# Mutations in an antibody Fv designed against arsenate reductase

The target was a glutaredoxin-dependent arsenate reductase from Bacteroidota, and the binder was an antibody Fv.

Target sequence: MITIYHNPRCSKSREAIKFLDEKKVPYKIVEYLKQTPDKNALKTLLNKLHCKPIDVVRKNEELFKTHFKNKNFTDEEWIDIIVQHPILLERPIVEKNYKALIARPTEKIVELL

Starting Fv: VH: QVQLVQSGAEVKKPGSSVKVSCKASGGNFRKFTISWVRQAPGQGLEWMGWIFILAGTTNYAQKFQGRVIITADESSNTAYMELNSLKSEDTAVYYCAKISNLYYDSSRSFYTFVLDIWGQGTMVTVSS VL: DIVLTQTPLSLPVSLGDQASISCRSSQSLNDSSGKADLHWYLQKPGQSPKLLIYKASNRASGVPDRFSGSGSGTDFTLKISRVEAEDLGVYFCSQGDYGPRYTFGAGTKLELK

Here is the predicted structure of the unmutated complex.
Amino acid sequence: MITIYHNPRCSKSREAIKFLDEKKVPYKIVEYLKQTPDKNALKTLLNKLHCKPIDVVRKNEELFKTHFKNKNFTDEEWIDIIVQHPILLERPIVEKNYKALIARPTEKIVELL
Amino acid sequence: QVQLVQSGAEVKKPGSSVKVSCKASGGNFRKFTISWVRQAPGQGLEWMGWIFILAGTTNYAQKFQGRVIITADESSNTAYMELNSLKSEDTAVYYCAKISNLYYDSSRSFYTFVLDIWGQGTMVTVSS
Amino acid sequence: DIVLTQTPLSLPVSLGDQASISCRSSQSLNDSSGKADLHWYLQKPGQSPKLLIYKASNRASGVPDRFSGSGSGTDFTLKISRVEAEDLGVYFCSQGDYGPRYTFGAGTKLELK
């Protein structure tokens, strides 16, 4: 079962949904801005991505530029920050079994199929 | 056990400011999100804003944008709400509340965020 | 902002009655799993508000099982199966977490006939 971490206001995130629909792949959607992963779920996802928390932070967000740029937080603290401020999470993220990827470009999704 | 204790009642003149304190005990204050909610006499609850203390990030209700300042002091485990340019309509009990992360699904993989632990309230009266 | 409309505003009861309080949202509160971000608080006379129900139907710790919440989308109900004296006070529905803003209904006063 594929899970997509989705923001409907993001074109790349919508593109990923369209890609899965065209491939007729069953999937479930987590709109992470309204359905917030807990700390352990986020850590598991990061392990599947092979990323540190900072690597999935959207550094172009105004929130990041005004409050987090040039500040140092531990990995555990970054996880707390992402839980509190999920707008900072890079999207879309596509997860299947023990693998996950950031679908940028969208065609990377084939690696999970 | 987390507890929140607020500063005492205040009487203010129109045009002045008030700063209400909310001292936390128990838990890890640095990781708290503290919300402020007010209640005019005989009226309902009105959310004002919150602060996520770890990051120093705030979110304010539109109605109070530009008049409210929410801060925290980690050395004293105390959050503050300052309301400027007071009017008689600002007469209310002001509460602080800690947001709690609660699970709501059987997988225990997702949080919801609720105003779980409340201070006792601080009466602020604005009169000439 | 999301507007929550409670009915009735005043609910006179006798002890032992069943009570039912409605909350209607100006827009859907459902997340992608179909669960709604709608909470209920009780404020007893002279006290601070206390959480009763979160995420539409989950009882908070220590809340008796005579309280139940239901609903999805825009329509929500809090029921008390057998009203006790300690249940008297004002009930508020609420929506939000830190990533939309919190709002409250106007309240429903549960009071003796």
């Amino acid at each position: 079962m594929i899970t997509i971490y989705h923001n409907p206001r993001c074109s790349k995130s919508r593109e990923a949904i369209k890609f899965l629909d065209e491939k007729k792949v069953p999937y479930k959607i987590v709109e992470y801005l309204k359905q917030t992963p807990d700390k352990n779920a986020l850590k598991t996802l990061l392990n599947k991505l092979h990323c540190k928390p900072i690597d999935v932070v959207r550094k172009n967000e105004e929130l990041f530029k005004t409050h987090f740029k040039n500040k140092n937080f531990t990995d555990e603290e970054w996880i707390d920050i992402i839980v509190q401020h999920p707008i900072l999470l890079e999207r879309p993220i596509v997860e299947k079994n023990y693998k996950a990827l950031i679908a940028r470009p969208t065609e990377k999704i084939v690696e999970l199929l | 056990q987390v507890q929140l204790v607020q500063s005492g009642a205040e009487v203010k003149k129109p045009g002045s400011s008030v700063k209400v304190s909310c001292k936390a005990s128990g838990g890890n204050f640095r990781k708290f999100t503290i919300s402020w909610v007010r209640q005019a006499p005989g009226q309902g609850l009105e959310w004002m804003g919150w602060i996520f203390i770890l990051a120093g990030t705030t979110n304010y209700a539109q109605k109070f944008q530009g008049r409210v300042i929410i801060t925290a002091d980690e050395s004293s485990n105390t959050a503050y709400m300052e309301l400027n340019s007071l009017k008689s309509e600002d007469t209310a009990v002001y509460y602080c509340a800690k947001i709690s992360n609660l699970y709501y699904d059987s997988s225990r993989s997702f949080y919801t965020f609720v105003l779980d632990i409340w201070g006792q309230g601080t009466m602020v009266t604005v009169s000439s | 902002d999301i507007v929550l409309t409670q009915t009735p505003l005043s609910l006179p009861v006798s002890l032992g009655d069943q009570a039912s309080i409605s909350c209607r949202s100006s827009q859907s509160l459902n997340d992608s799993s179909g669960k709604a971000d709608l909470h209920w608080y009780l404020q007893k006379p002279g006290q601070s508000p206390k959480l009763l129900i979160y995420k539409a139907s989950n009882r908070a710790s220590g809340v008796p099982d005579r309280f139940s919440g239901s609903g999805s989308g825009t329509d929500f109900t809090l029921k008390i199966s057998r009203v006790e004296a300690e249940d008297l006070g004002v009930y508020f529905c609420s929506q939000g977490d830190y990533g939309p803003r919190y709002t409250f209904g106007a309240g429903t006063k549960l009071e003796l006939k």

The site spanned the target's strand and loop from I29 to D38 and a mostly helical surface between H67 and H85. Heavy-chain CDR-H1 and CDR-H2 covered the helices, light-chain CDR-L1 met the strand and loop, and CDR-H3 bridged the two regions.

All structures and binding effects were computed and would need experimental confirmation. Numbering is sequential along each chain. Each variant was made from the best design so far, called the reference.

## 1. Heavy-chain N101K

N101, in CDR-H3, had no stable target contact. The variant's predicted grip on the target loosened, and it was dropped. The lysine only grazed target D38, while heavy-chain Y111 lost its backbone hydrogen bond to target T36 and heavy-chain F113 left target T36 and V83. The longer side chain probably disturbed the loop without gaining a salt bridge.

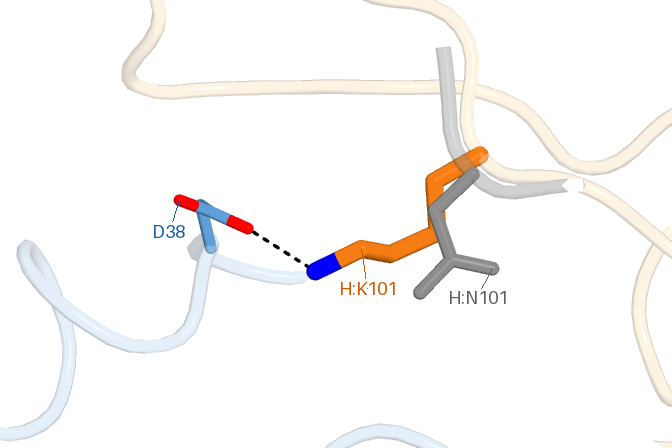
Heavy-chain N101K near target D38, with the old side chain gray, the new one orange and target residues blue. In every panel, a dashed line is a polar contact in that particular model; a bond that most other predictions lack is treated as absent in the text.

## 2. Heavy-chain Y103F and Y104R

In CDR-H3, Y103 packed against and hydrogen-bonded to target D38, and Y104 brushed target Q35. With both mutations in place, modelled engagement was far worse than for the reference, which was retained. F103 kept the packing but could not hydrogen-bond, R104 found no stable partner, and CDR-L1 contacts with target E31 and K34 were lost. Removing the hydroxyl may have mattered, although it was not tested alone.

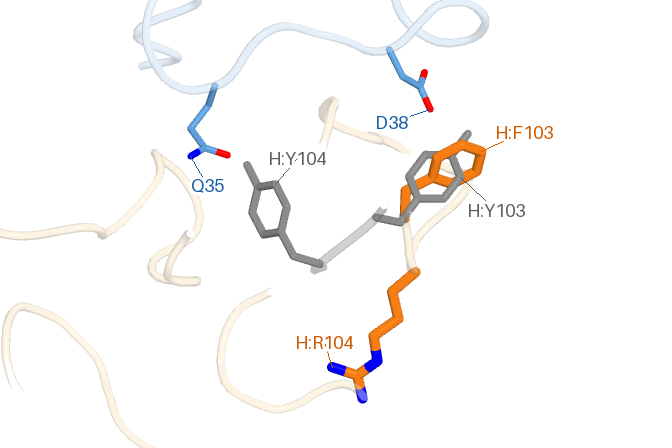
Heavy-chain Y103F and Y104R with target Q35 and D38.

## 3. Heavy-chain Y103R and F110Y

Y103 bonded to target D38, while F110, also in CDR-H3, lay against target V30, Q35, T36 and P37. The pair was expected to weaken the complex greatly and was discarded. No reliable binding geometry emerged, so contacts could not show whether the long arginine or the added hydroxyl was responsible.

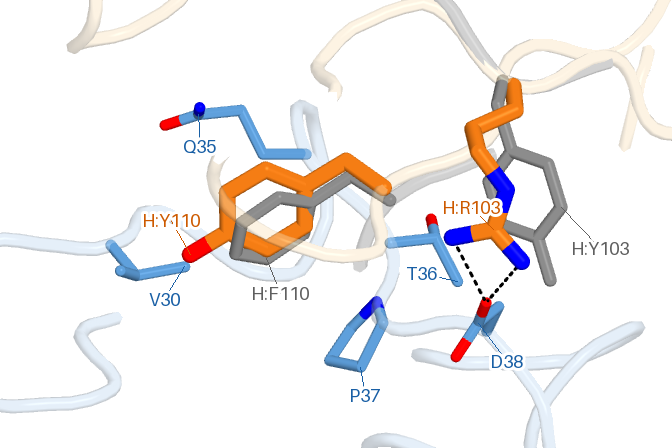
Heavy-chain Y103R and F110Y with target V30 and Q35 through D38.

## 4. Heavy-chain F110M and light-chain D31G

F110 rested on target V30 and Q35 through P37, and D31, in CDR-L1, on target K34 and Q35. When both were replaced, predicted binding dropped sharply, and the reference stood. The Fv could not be placed with confidence. Losing a rigid ring, a CDR-L1 side chain or both may have left this target loop poorly supported.

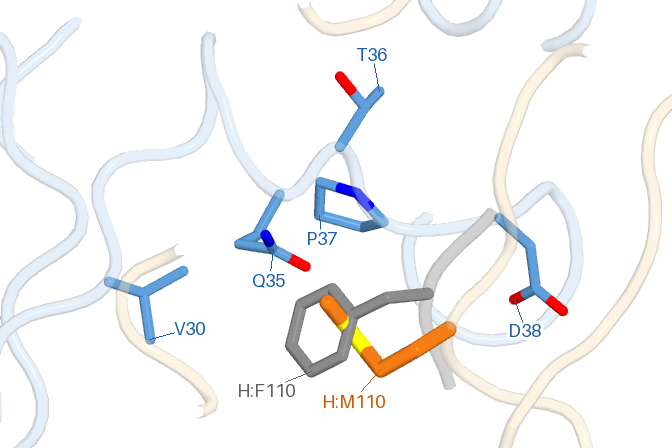
Heavy-chain F110M with target V30 and Q35 through D38.

## 5. Heavy-chain F113I

F113, in CDR-H3, packed against target T36 and V83. Built from the reference, the isoleucine variant was predicted to be a much weaker binder and was rejected. Its placement was too uncertain to interpret, but hydrophobicity alone appeared insufficient here; the short, branched side chain may have lacked reach.

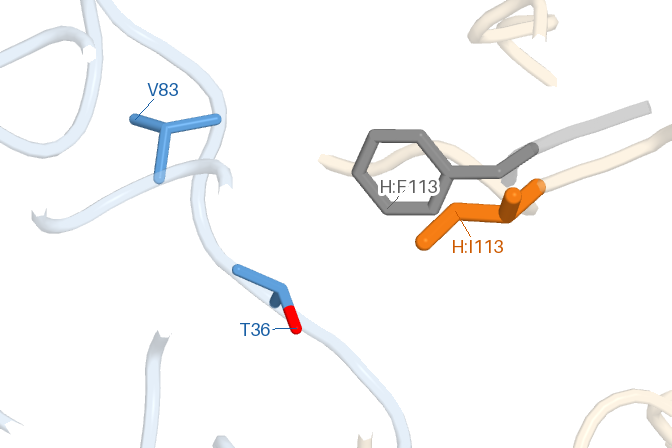
Heavy-chain F113I with target T36 and V83.

## 6. Heavy-chain F113R

Arginine replaced the same ring against target T36 and V83. The computed effect was a tighter hold, and this variant became the reference. R113 hydrogen-bonded to the target's V83 backbone and to Q84. Its length and polar tip probably reached acceptors that neither phenylalanine nor isoleucine could use. This apparently outweighed the loss of heavy-chain T33 packing on target Q84 and of the heavy-chain Y111 backbone bond to target T36.

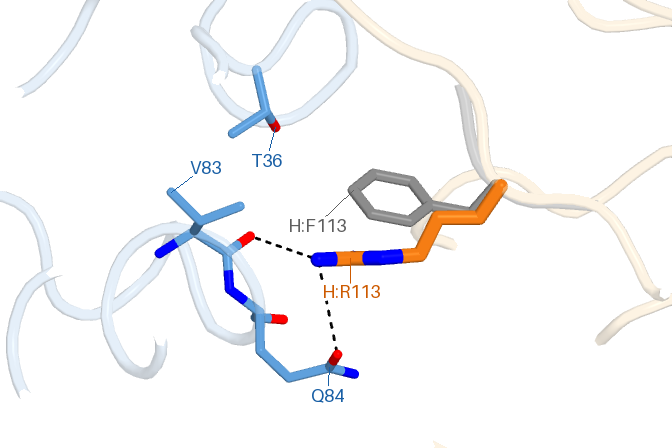
Heavy-chain F113R with target T36, V83 and Q84.

## 7. Heavy-chain Y103N and S109R

Both CDR-H3 residues hydrogen-bonded to target D38, Y103 with additional packing and S109 backbone to backbone. The predicted grip tightened, and both mutations were carried forward. Both bonds survived, and heavy-chain Y111 regained its backbone bond to target T36, although R109 approached the like-charged target K28. A neutral hydrogen-bond donor seemed to serve at position 103 without a ring, but neither mutation could be credited alone.

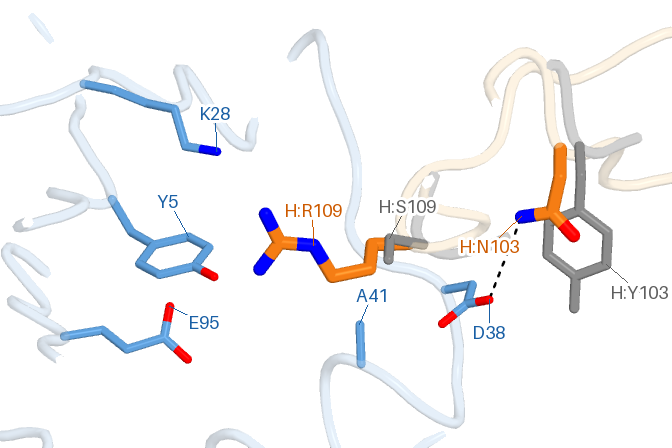
Heavy-chain Y103N and S109R with target Y5, K28, D38, A41 and E95.

## 8. Heavy-chain L54F and Y111S

L54, in CDR-H2, packed against target F73, E77 and I81. Y111, in CDR-H3, contacted target D38 and V83 and bonded to the T36 backbone. With these mutations, the target was modelled as engaged about as well as by the reference, which was kept. F54 additionally reached target D80, whereas S111 only skimmed target T36 and D38. A gain and a loss may have cancelled.

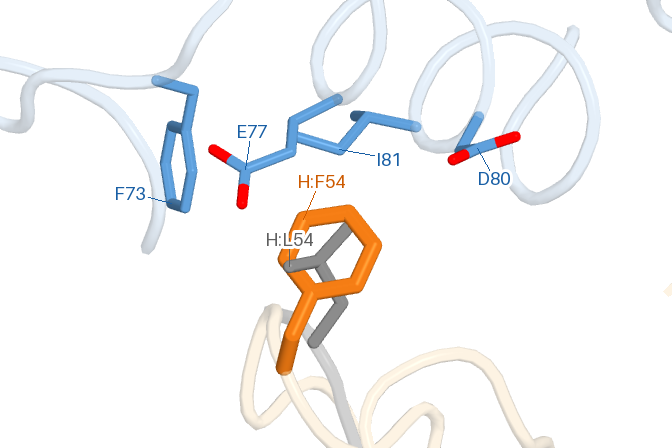
Heavy-chain L54F with target F73, E77, D80 and I81.

## 9. Heavy-chain F52L and N103D

F52, in CDR-H2, covered target D80, I81 and Q84, and N103 hydrogen-bonded to target D38. These mutations were expected to weaken the complex substantially and were not adopted. L52 retained only target Q84, and D103 set a negative charge beside target D38. Lost packing and repulsion were both plausible causes, and new heavy-chain Y111 contacts did not compensate.

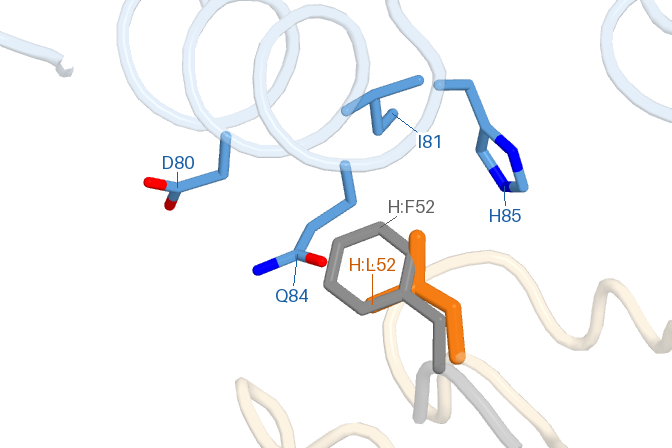
Heavy-chain F52L with target D80, I81, Q84 and H85.

## 10. Heavy-chain Y111I and light-chain G96D

Y111 bonded to the target's T36 backbone and packed against D38 and V83; G96, in CDR-L3, had no stable target contact. Binding rose in the prediction, making this variant the reference. I111 kept the backbone bond and packed against target T36 and D38, while heavy-chain R113 gained a hydrogen bond to T36. The compact isoleucine may have fitted the loop more closely. D96 made no lasting target contact, though an indirect contribution remained possible.

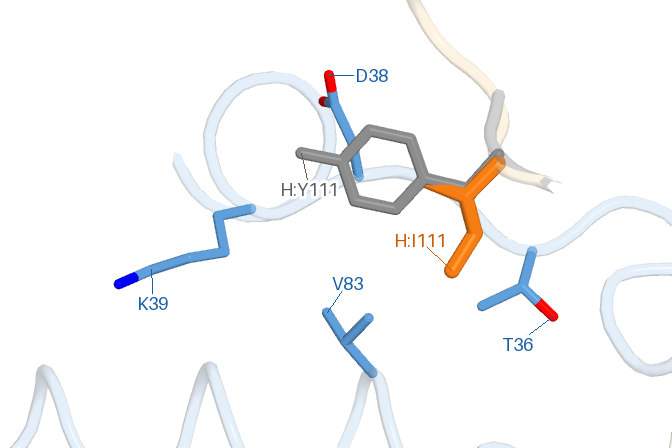
Heavy-chain Y111I with target T36, D38, K39 and V83.

## 11. Heavy-chain T57G and light-chain S33T

T57, in CDR-H2, packed against target H67, F68 and H85 and hydrogen-bonded to H85. S33, in CDR-L1, grazed target Q35. This variant was computed to bind far more weakly than the reference and was dropped. G57 kept only a marginal contact with target H67, while light-chain T33 still grazed Q35. Losing the heavy-chain threonine was the likelier cause, even though heavy-chain F52 gained contact with target F68 and H85.

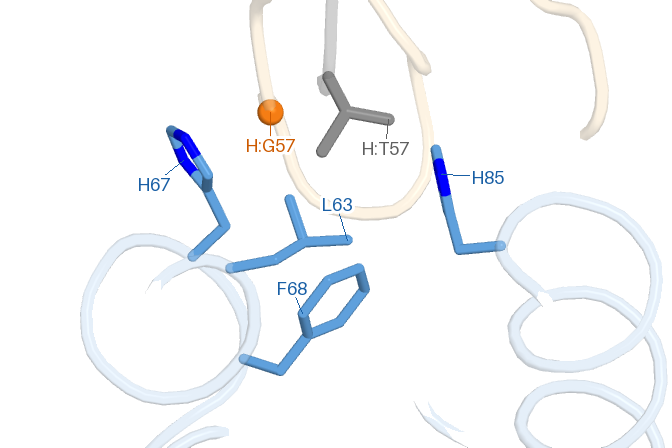
Heavy-chain T57G with target L63, H67, F68 and H85.

## 12. Heavy-chain I111E

I111 packed against target T36 and D38 and bonded to the T36 backbone. The mutation gave a looser predicted hold and was rejected. E111 preserved the backbone bond but traded packing on target T36 for V83, and CDR-L1 lost contacts with target E31 and K34. A carboxylate was probably ill suited between the target's acidic D38 and nonpolar V83.

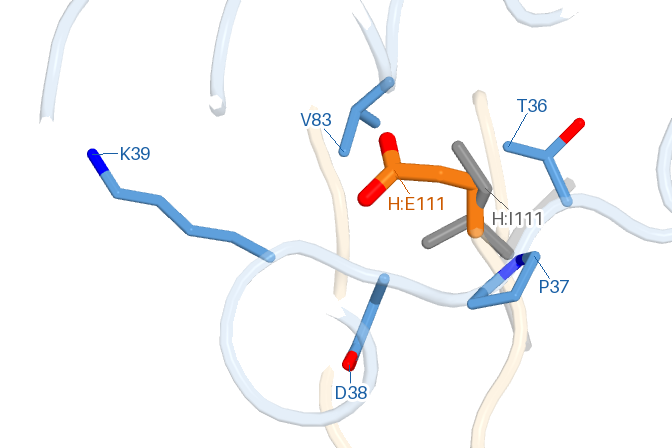
Heavy-chain I111E with target T36 through K39 and V83.

## 13. Light-chain N30H and S33N

These CDR-L1 residues lightly touched target K34 and Q35, respectively. The modelled grip neither tightened nor loosened appreciably, so the reference remained. H30 had no stable contact, N33 still brushed target Q35, and heavy-chain F110 lost its packing on target T36. Both mutated positions appeared peripheral.

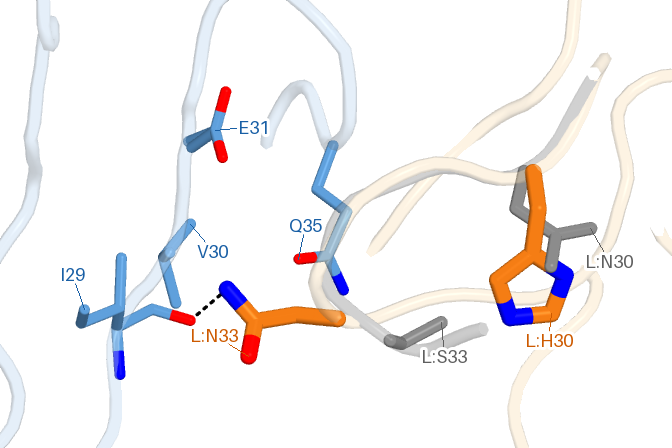
Light-chain N30H and S33N with target I29, V30, E31 and Q35.

## 14. Heavy-chain F52Y

F52 lay across target D80, I81 and Q84. With tyrosine in place, predicted engagement roughly matched the reference, and the mutation was not kept. The ring exchanged target D80 for H85 while retaining I81 and Q84. Either aromatic residue seemed able to cover this surface, and the hydroxyl brought no evident benefit.

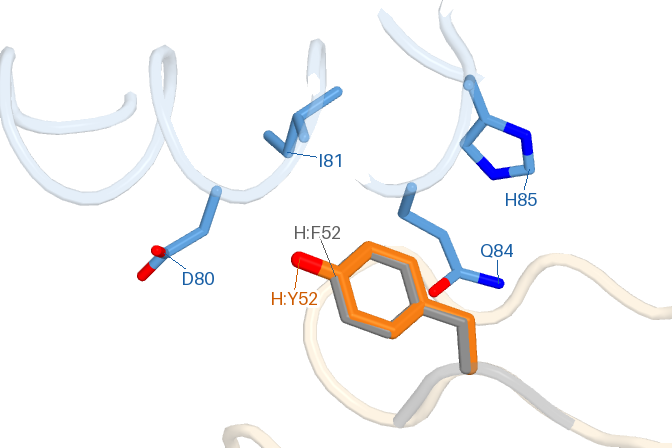
Heavy-chain F52Y with target D80, I81, Q84 and H85.

## 15. Heavy-chain L54W and light-chain S32I

L54 contacted target F73, E77 and I81. S32, in CDR-L1, hydrogen-bonded to the target's E31 backbone and to Q35. The pair was expected to weaken the complex and was discarded. W54 reached the same residues as leucine, while I32 packed against target I29 and E31 without either hydrogen bond. Losing the serine hydroxyl was the likelier explanation, although the tryptophan's bulk could have contributed.

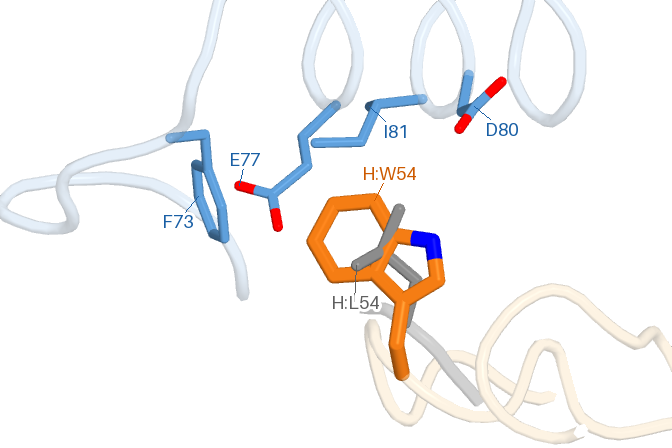
Heavy-chain L54W with target F73, E77, D80 and I81.

## The best design and what the predictions favored

Variant 10 was the best overall, carrying heavy-chain Y103N, S109R, Y111I and F113R and light-chain G96D. It was predicted to bind far better than the starting Fv, with a confidently modelled interface.

Final Fv: VH: QVQLVQSGAEVKKPGSSVKVSCKASGGNFRKFTISWVRQAPGQGLEWMGWIFILAGTTNYAQKFQGRVIITADESSNTAYMELNSLKSEDTAVYYCAKISNLNYDSSRRFITRVLDIWGQGTMVTVSS VL: DIVLTQTPLSLPVSLGDQASISCRSSQSLNDSSGKADLHWYLQKPGQSPKLLIYKASNRASGVPDRFSGSGSGTDFTLKISRVEAEDLGVYFCSQDDYGPRYTFGAGTKLELK

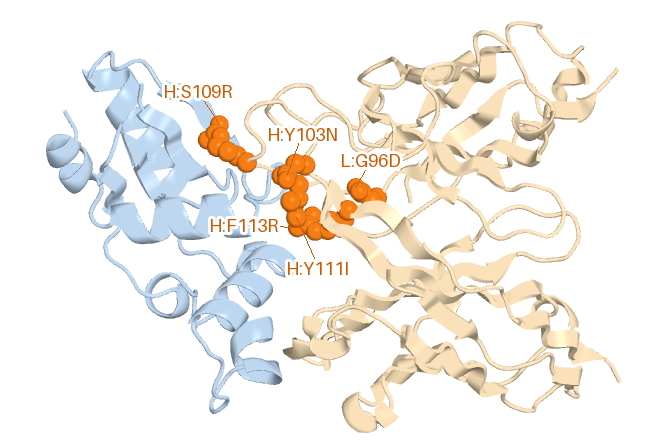
The final complex, with the target pale blue, the binder pale orange and side chains differing from the start as orange spheres.

Along the target's Q35 to D38 loop, the predictions favored a neutral hydrogen-bond donor at heavy-chain 103, phenylalanine at 110 and a compact nonpolar residue at 111, with backbone bonds from 109 and 111. Heavy-chain 113 was best served by arginine, bridging target T36 and the V83 backbone. Light-chain S32 supplied a small polar side chain for target E31 and Q35.

On the helical surface, they favored an aromatic ring at heavy-chain 52, a hydrophobic residue at 54 and threonine at 57 against target H85. Heavy-chain R30 and K31, never varied, formed salt bridges with target E77 and D80.

The predictions argued against acidic side chains beside target D38, lysine at heavy-chain 101, isoleucine at heavy-chain 113, and removing the hydrogen-bonding groups at heavy-chain 57 and 103 or light-chain 32. Preferences drawn only from paired mutations were the least certain.